Scientist: The target is a haloacid dehalogenase-like hydrolase from Phocaeicola vulgatus, with this sequence: MSKEKIVLVDICGTLFQSNTTFDFLHWLLRDDKNYLRFEHIRKLRIIGFLNHHVSQFFGIDIMRNVALRFLRGYTHEYLYYEANRFCRNYLDKRKNEQVFHFLEEWRSQGKRLVLVSATIDCVAHAVSVYCGIPLFLSTELSYNNQVCTGRIKKDLLANKYSNIHRACGCSHFDRVITDNYSDLDIINKADSAVLIQYSKSKNKWLSLTNKITSKWQILEI

The starting design is a 92-residue minibinder: MSLKDIIKILLLILEELIKAVVRKMRKLASSGDPTPDDKKMFEKPFFLIIAIADIAAKFRKALKDDDDDDDDDDGGDRRRRRRRRAPDDDDE

What is the site like?

Colleague: It is mostly helical. The target offers hydrophobic side chains, including Phe38, Ile41, Phe57, Phe58, Ile60, Met63, Val66 and Phe70, along with positively charged Arg37, Arg69 and Arg151 and several tyrosines. The binder lays its first helix along this surface. All the structures and outcomes we discuss are computed, so they are plausible but untested by measurement.

Scientist: Take Arg81Phe in the binder. Would that design lose grip on the target?

Colleague: No, its predicted grip stays about the same. Arg81, in the third helix, has no stable contact, and phenylalanine only grazes the target's Thr75, probably burying too little surface to matter. The starting design remains the current lead.

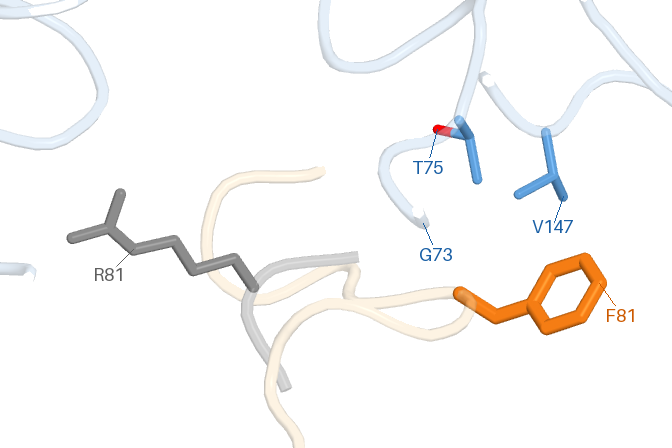
Arg81Phe near the target's Gly73, Thr75 and Val147, with the old side chain gray, the new one orange and target residues blue. In every panel, a dashed line is a polar contact in that particular model; the text goes by what most predictions agree on, which may be fewer bonds.

Scientist: Compare Ile9Met with the current lead. Which is expected to bind more tightly?

Colleague: The current lead. Ile9, in the first helix, rests against the target's Arg37, Phe38 and Ile41, whereas the methionine design has no reliable placement. Both residues are hydrophobic, so shape may matter: isoleucine is compact and branched, methionine longer and more flexible.

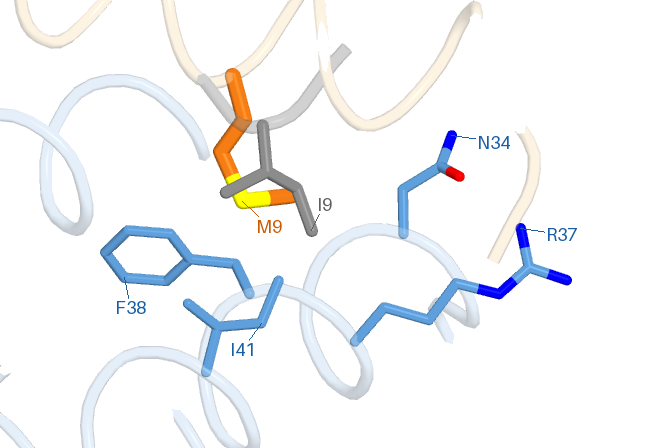
Ile9Met among the target's Asn34, Arg37, Phe38 and Ile41.

Scientist: How would you characterise the effect of Arg81Lys?

Colleague: Neutral: predicted binding is essentially unaltered. The binder settles differently, but lysine keeps the positive charge and, like arginine, finds no lasting partner. We keep Arg81.

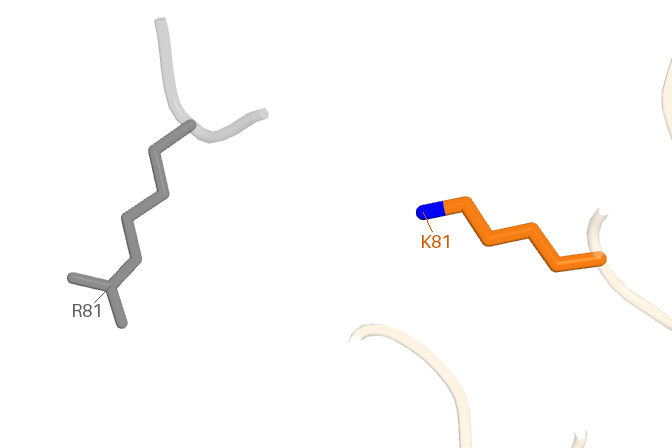
Arg81Lys, with no target residue near enough to draw.

Scientist: Would Ile9Leu, Glu16Val and Arg82Glu together strengthen the grip?

Colleague: No, they are predicted to weaken it, and the design's placement becomes uncertain. Leucine changes the branching at position 9. Valine gives up Glu16's salt bridge to the target's Arg69 and alters a side chain that lies against Asn65, Val66 and Arg69. Glutamate reverses the charge of Arg82, which leans on the target's Tyr74. Any of these could contribute, and none is kept.

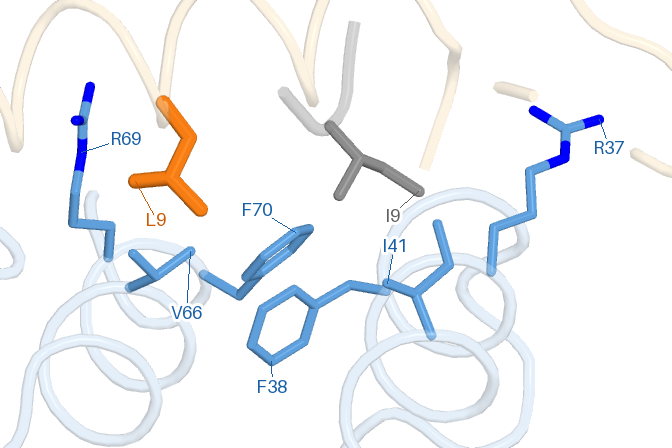
Ile9Leu laid onto the earlier pose, with the target's Arg37, Phe38, Ile41, Val66, Arg69 and Phe70.

Scientist: If Asp90Glu were made, would the binder's hold loosen?

Colleague: No, it is expected to hold about as well. Position 90 lies in the binder's terminal loop, where neither acidic side chain engages the target consistently. The current lead stands.

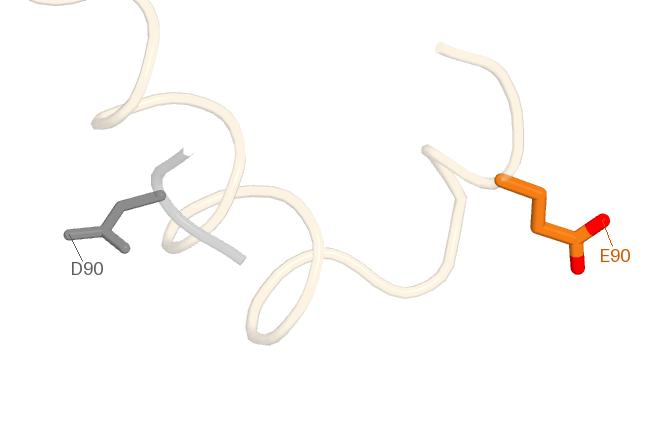
Asp90Glu, with no target residue in drawing range.

Scientist: Between Glu16Asp and the current lead, which is predicted to bind better?

Colleague: The current lead. With aspartate in this first-helix position, there is no dependable bound arrangement. The charge survives, but the side chain is one carbon shorter. Glutamate's length probably lets it pair with the target's Arg69 while lying against Asn65 and Val66. Aspartate is also less favourable within a helix.

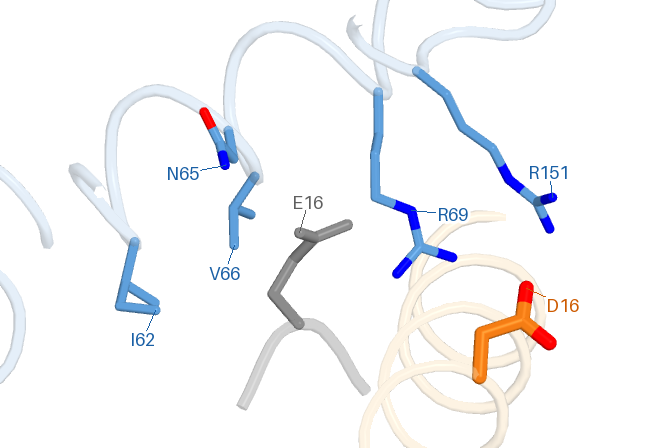
Glu16Asp laid onto the earlier pose, with the target's Ile62, Asn65, Val66, Arg69 and Arg151.

Scientist: What does Arg85Ala do to binding?

Colleague: Very little, by prediction. Arg85, in the third helix, only skims the target's Gly73 and Thr75. Alanine loses that touch at no apparent cost, suggesting it contributes little. The edit is not carried forward.

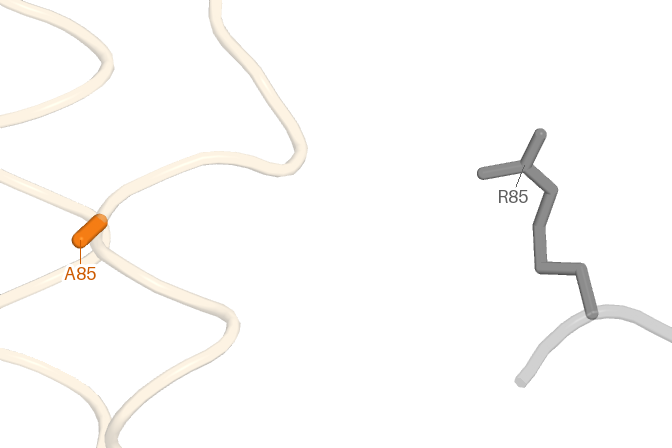
Arg85Ala, with no target residue close enough to show.

Scientist: Would Ile9Tyr give a firmer hold?

Colleague: No, the modelled hold weakens, and the binder again lacks a convincing placement. A large ring with a polar hydroxyl may not fit where isoleucine meets the target's Arg37, Phe38 and Ile41. Alongside methionine, this suggests that the patch is particular about shape. Ile9 stays.

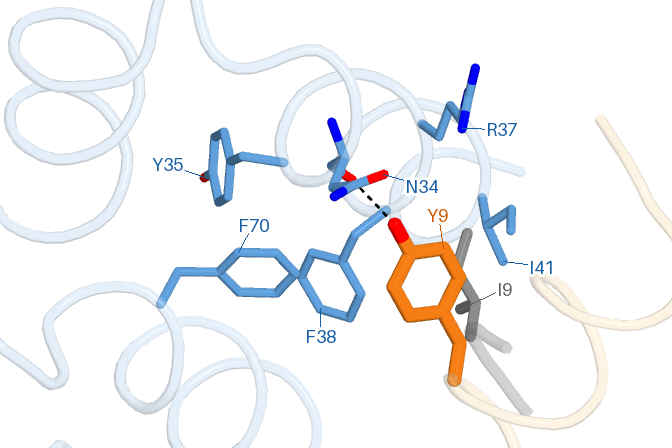
Ile9Tyr among the target's Asn34, Tyr35, Arg37, Phe38, Ile41 and Phe70.

Scientist: Would a Pro45Leu design lose grip?

Colleague: No, its predicted grip tightens greatly. Pro45, in the second helix, has no stable target contact. Leucine just reaches the target's Phe58, and the binder shifts position. So light a touch hardly explains so large a gain. Proline lacks the backbone NH needed for helical hydrogen bonding, so replacing it may also steady the helix and help the binder seat itself. This design becomes the current lead.

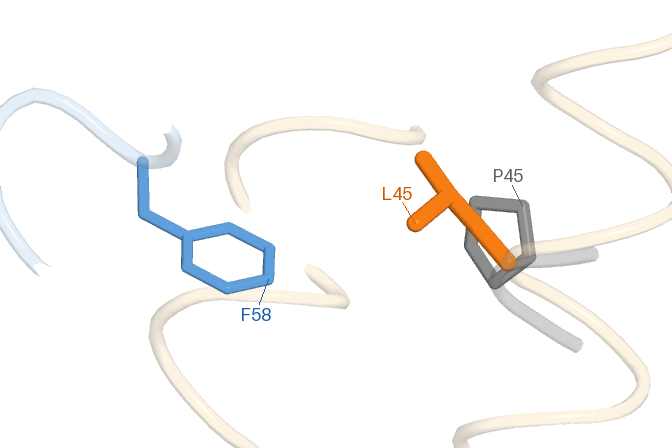
Pro45Leu beside the target's Phe58.

Scientist: Compare Arg83Val with that new lead. Which binds more tightly in the predictions?

Colleague: Neither; they look equivalent. Arg83, in the third helix, only brushes the target's Tyr78. The shorter valine loses that contact and the binder moves, but little seems to depend on it. We keep the arginine.

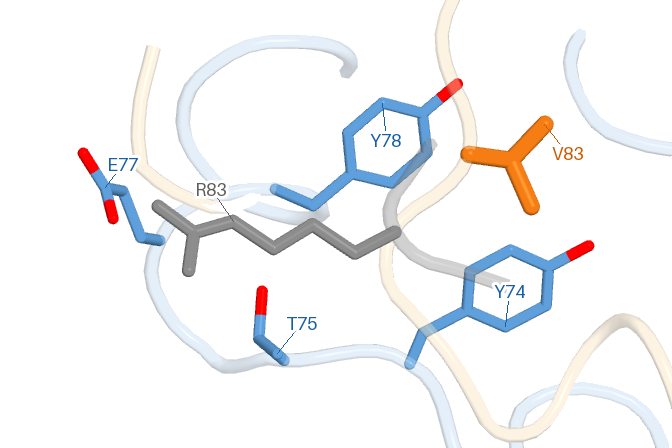
Arg83Val near the target's Tyr74, Thr75, Glu77 and Tyr78.

Scientist: How would you describe the effect of Asp90Pro?

Colleague: Neutral, as modelled. Proline removes a charge and restricts the terminal loop. The binding position changes, yet residue 90 still has no regular partner on the target. The current lead is unchanged.

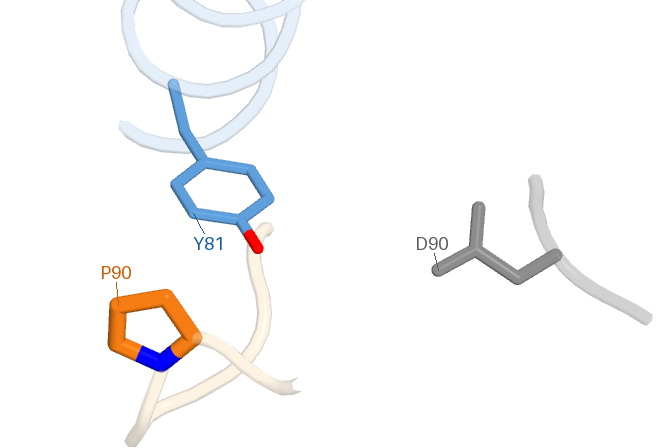
Asp90Pro with the target's Tyr81.

Scientist: Would Arg82Trp, Ala86Leu and Pro87Ile together strengthen binding?

Colleague: No, predicted binding stays roughly where it is. In the current lead, none of these third-helix residues holds a contact, Arg82 included. The binder repositions, but the replacements make none either. Extra hydrophobic bulk presumably offers little unless it meets the target, and all three edits are dropped.

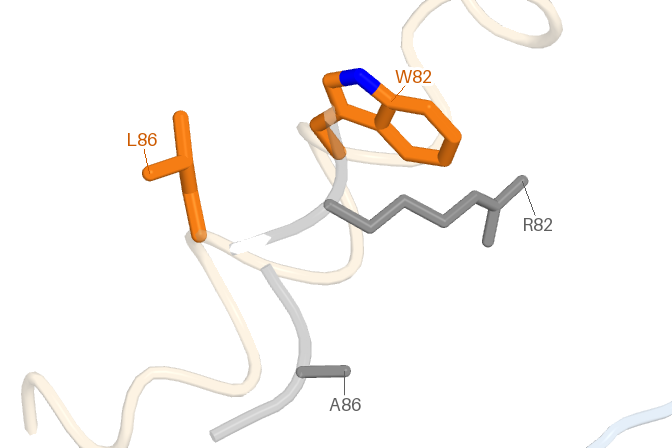
Ala86Leu and Arg82Trp, with no target residue near enough to draw.

Scientist: With Leu45Ile, Gly75Ala and Arg78His, would the binder lose grip?

Colleague: Yes, its grip is expected to loosen. The binder shifts, and isoleucine lacks leucine's light contact with the target's Phe58. Binder positions 75 and 78, in the third helix, have no stable contacts before or after. Isoleucine branches closer to the backbone and may reach the ring less easily, but the other edits could share responsibility. The current lead stays.

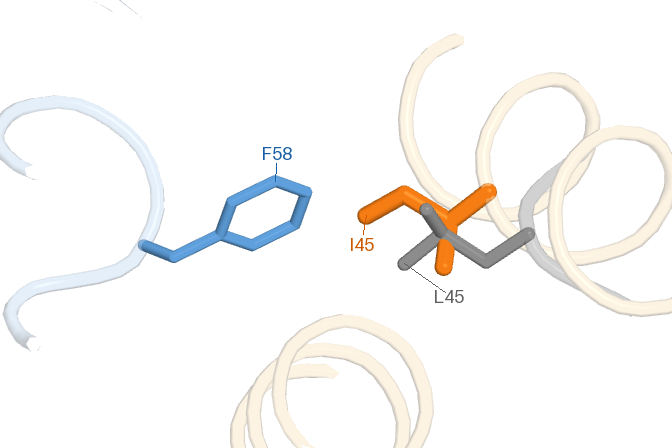
Leu45Ile beside the target's Phe58.

Scientist: Set Pro87Met against the current lead. Which should bind more tightly?

Colleague: Neither, according to the predictions. Proline has no persistent contact here, and methionine only grazes the target's Thr75 as the binder moves. Evidently, replacing a proline is no general recipe for improvement. Pro87 remains.

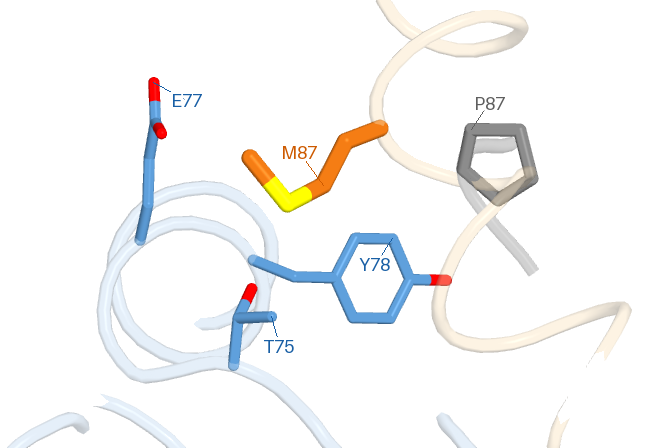
Pro87Met near the target's Thr75, Glu77 and Tyr78.

Scientist: Characterise the effect of Val21Phe.

Colleague: Strongly unfavourable: predicted binding suffers a great deal. Val21, in the first helix, sits against the target's Phe58. Phenylalanine does too, but the binder shifts and its Leu17, one turn away, loses contact with that same ring. The larger side chain probably crowds a spot that several binder residues share. We keep valine.

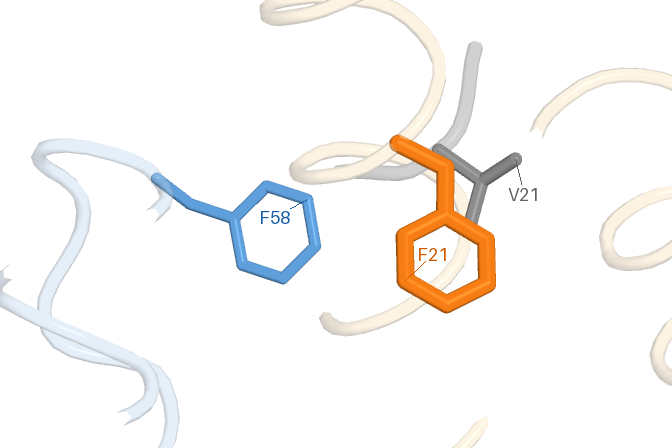
Val21Phe beside the target's Phe58.

Scientist: Would Pro87Phe strengthen the hold?

Colleague: No, the computed hold is about the same. The binder adjusts, and where proline has no stable contact, the ring only skims the target's Glu77, an acidic residue with little hydrophobic surface to offer. The edit is set aside.

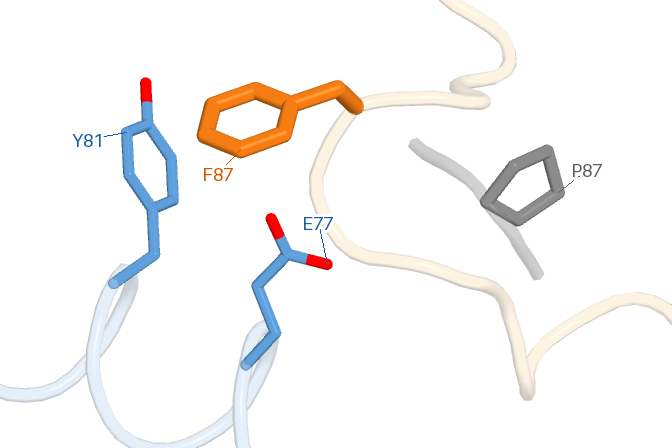
Pro87Phe near the target's Glu77 and Tyr81.

Scientist: If Leu12Met, Arg78Ala and Asp88Met were made together, would the grip loosen?

Colleague: No, it is predicted to tighten. Leu12, in the first helix, lies against the target's Val66 and Phe70. Methionine keeps those contacts and adds Arg69, perhaps because its flexible chain can lie along the arginine's hydrocarbon stem. Binder positions 78 and 88 lose their charges, with no stable target contact before or after. The binder also shifts, so Met12 is a plausible contributor but cannot take sole credit. All three edits enter the current lead.

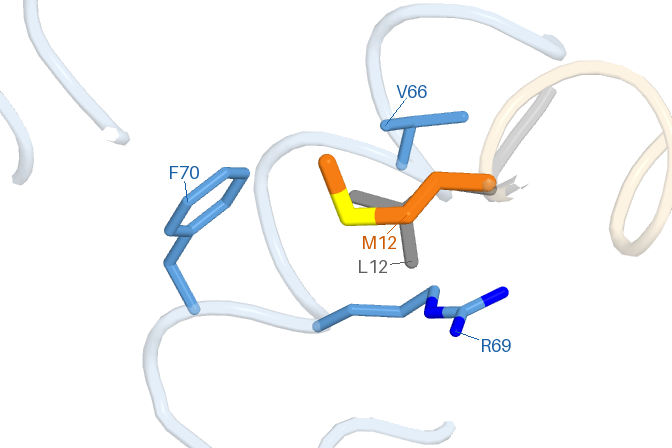
Leu12Met with the target's Val66, Arg69 and Phe70.

Scientist: Compare Arg83Val on this background with the current lead. Which is expected to bind more tightly?

Colleague: Neither; they look about equal. Here Arg83 hydrogen-bonds to the target's Tyr74 and rests against Tyr74 and Tyr78. Valine loses all of that, but the binder's Arg82 moves against Tyr74, which may compensate. The edit is not kept.

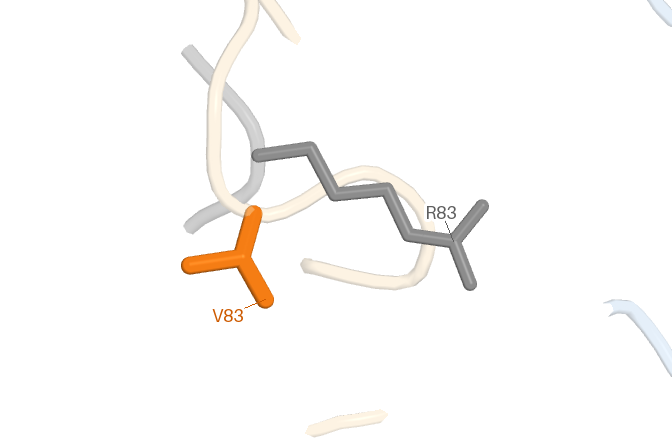
Arg83Val, with no target residue in drawing range.

Scientist: Which design is best overall?

Colleague: The one carrying Leu12Met, Pro45Leu, Arg78Ala and Asp88Met. Its interface is confidently modelled, and it is predicted to bind far better than the start. Its sequence is: MSLKDIIKILLMILEELIKAVVRKMRKLASSGDPTPDDKKMFEKLFFLIIAIADIAAKFRKALKDDDDDDDDDDGGDARRRRRRRAPMDDDE

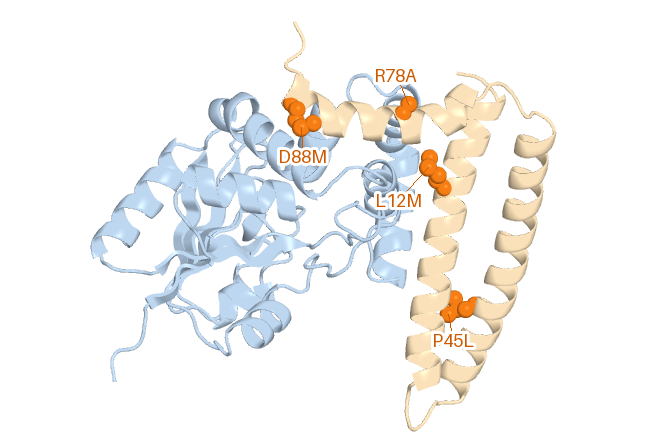
The whole final complex, with the target pale blue, the binder pale orange and side chains that differ from the start as orange spheres.

Scientist: So what does this target want from a binder?

Colleague: The predictions favour a closely fitted first helix. That means compact, branched Ile9 against the target's Arg37, Phe38 and Ile41, and a hydrophobic residue at 12, methionine in the best design, against Val66, Arg69 and Phe70. Glu16 supplies both charge and reach toward the target's Arg69. Other modelled contacts, not probed by edits, include salt bridges from Asp5 to the target's Arg37 and Glu15 to its Arg69, and Ile13 against its Met63.

Around the target's Phe58, the predictions favour modest aliphatic side chains: Leu17, Ala20 and Val21, joined from the second helix by Leu45, which sits against the ring in the best design. The binder's Lys24 and Met41 meet the neighbouring Phe57.

They argue against methionine or tyrosine at 9, a shortened acid at 16, a bulky ring at 21 and proline at 45. The third helix and tail appear tolerant. Although Arg83 and Pro87 meet target tyrosines in the best design, edits confined to that end leave predicted binding about the same.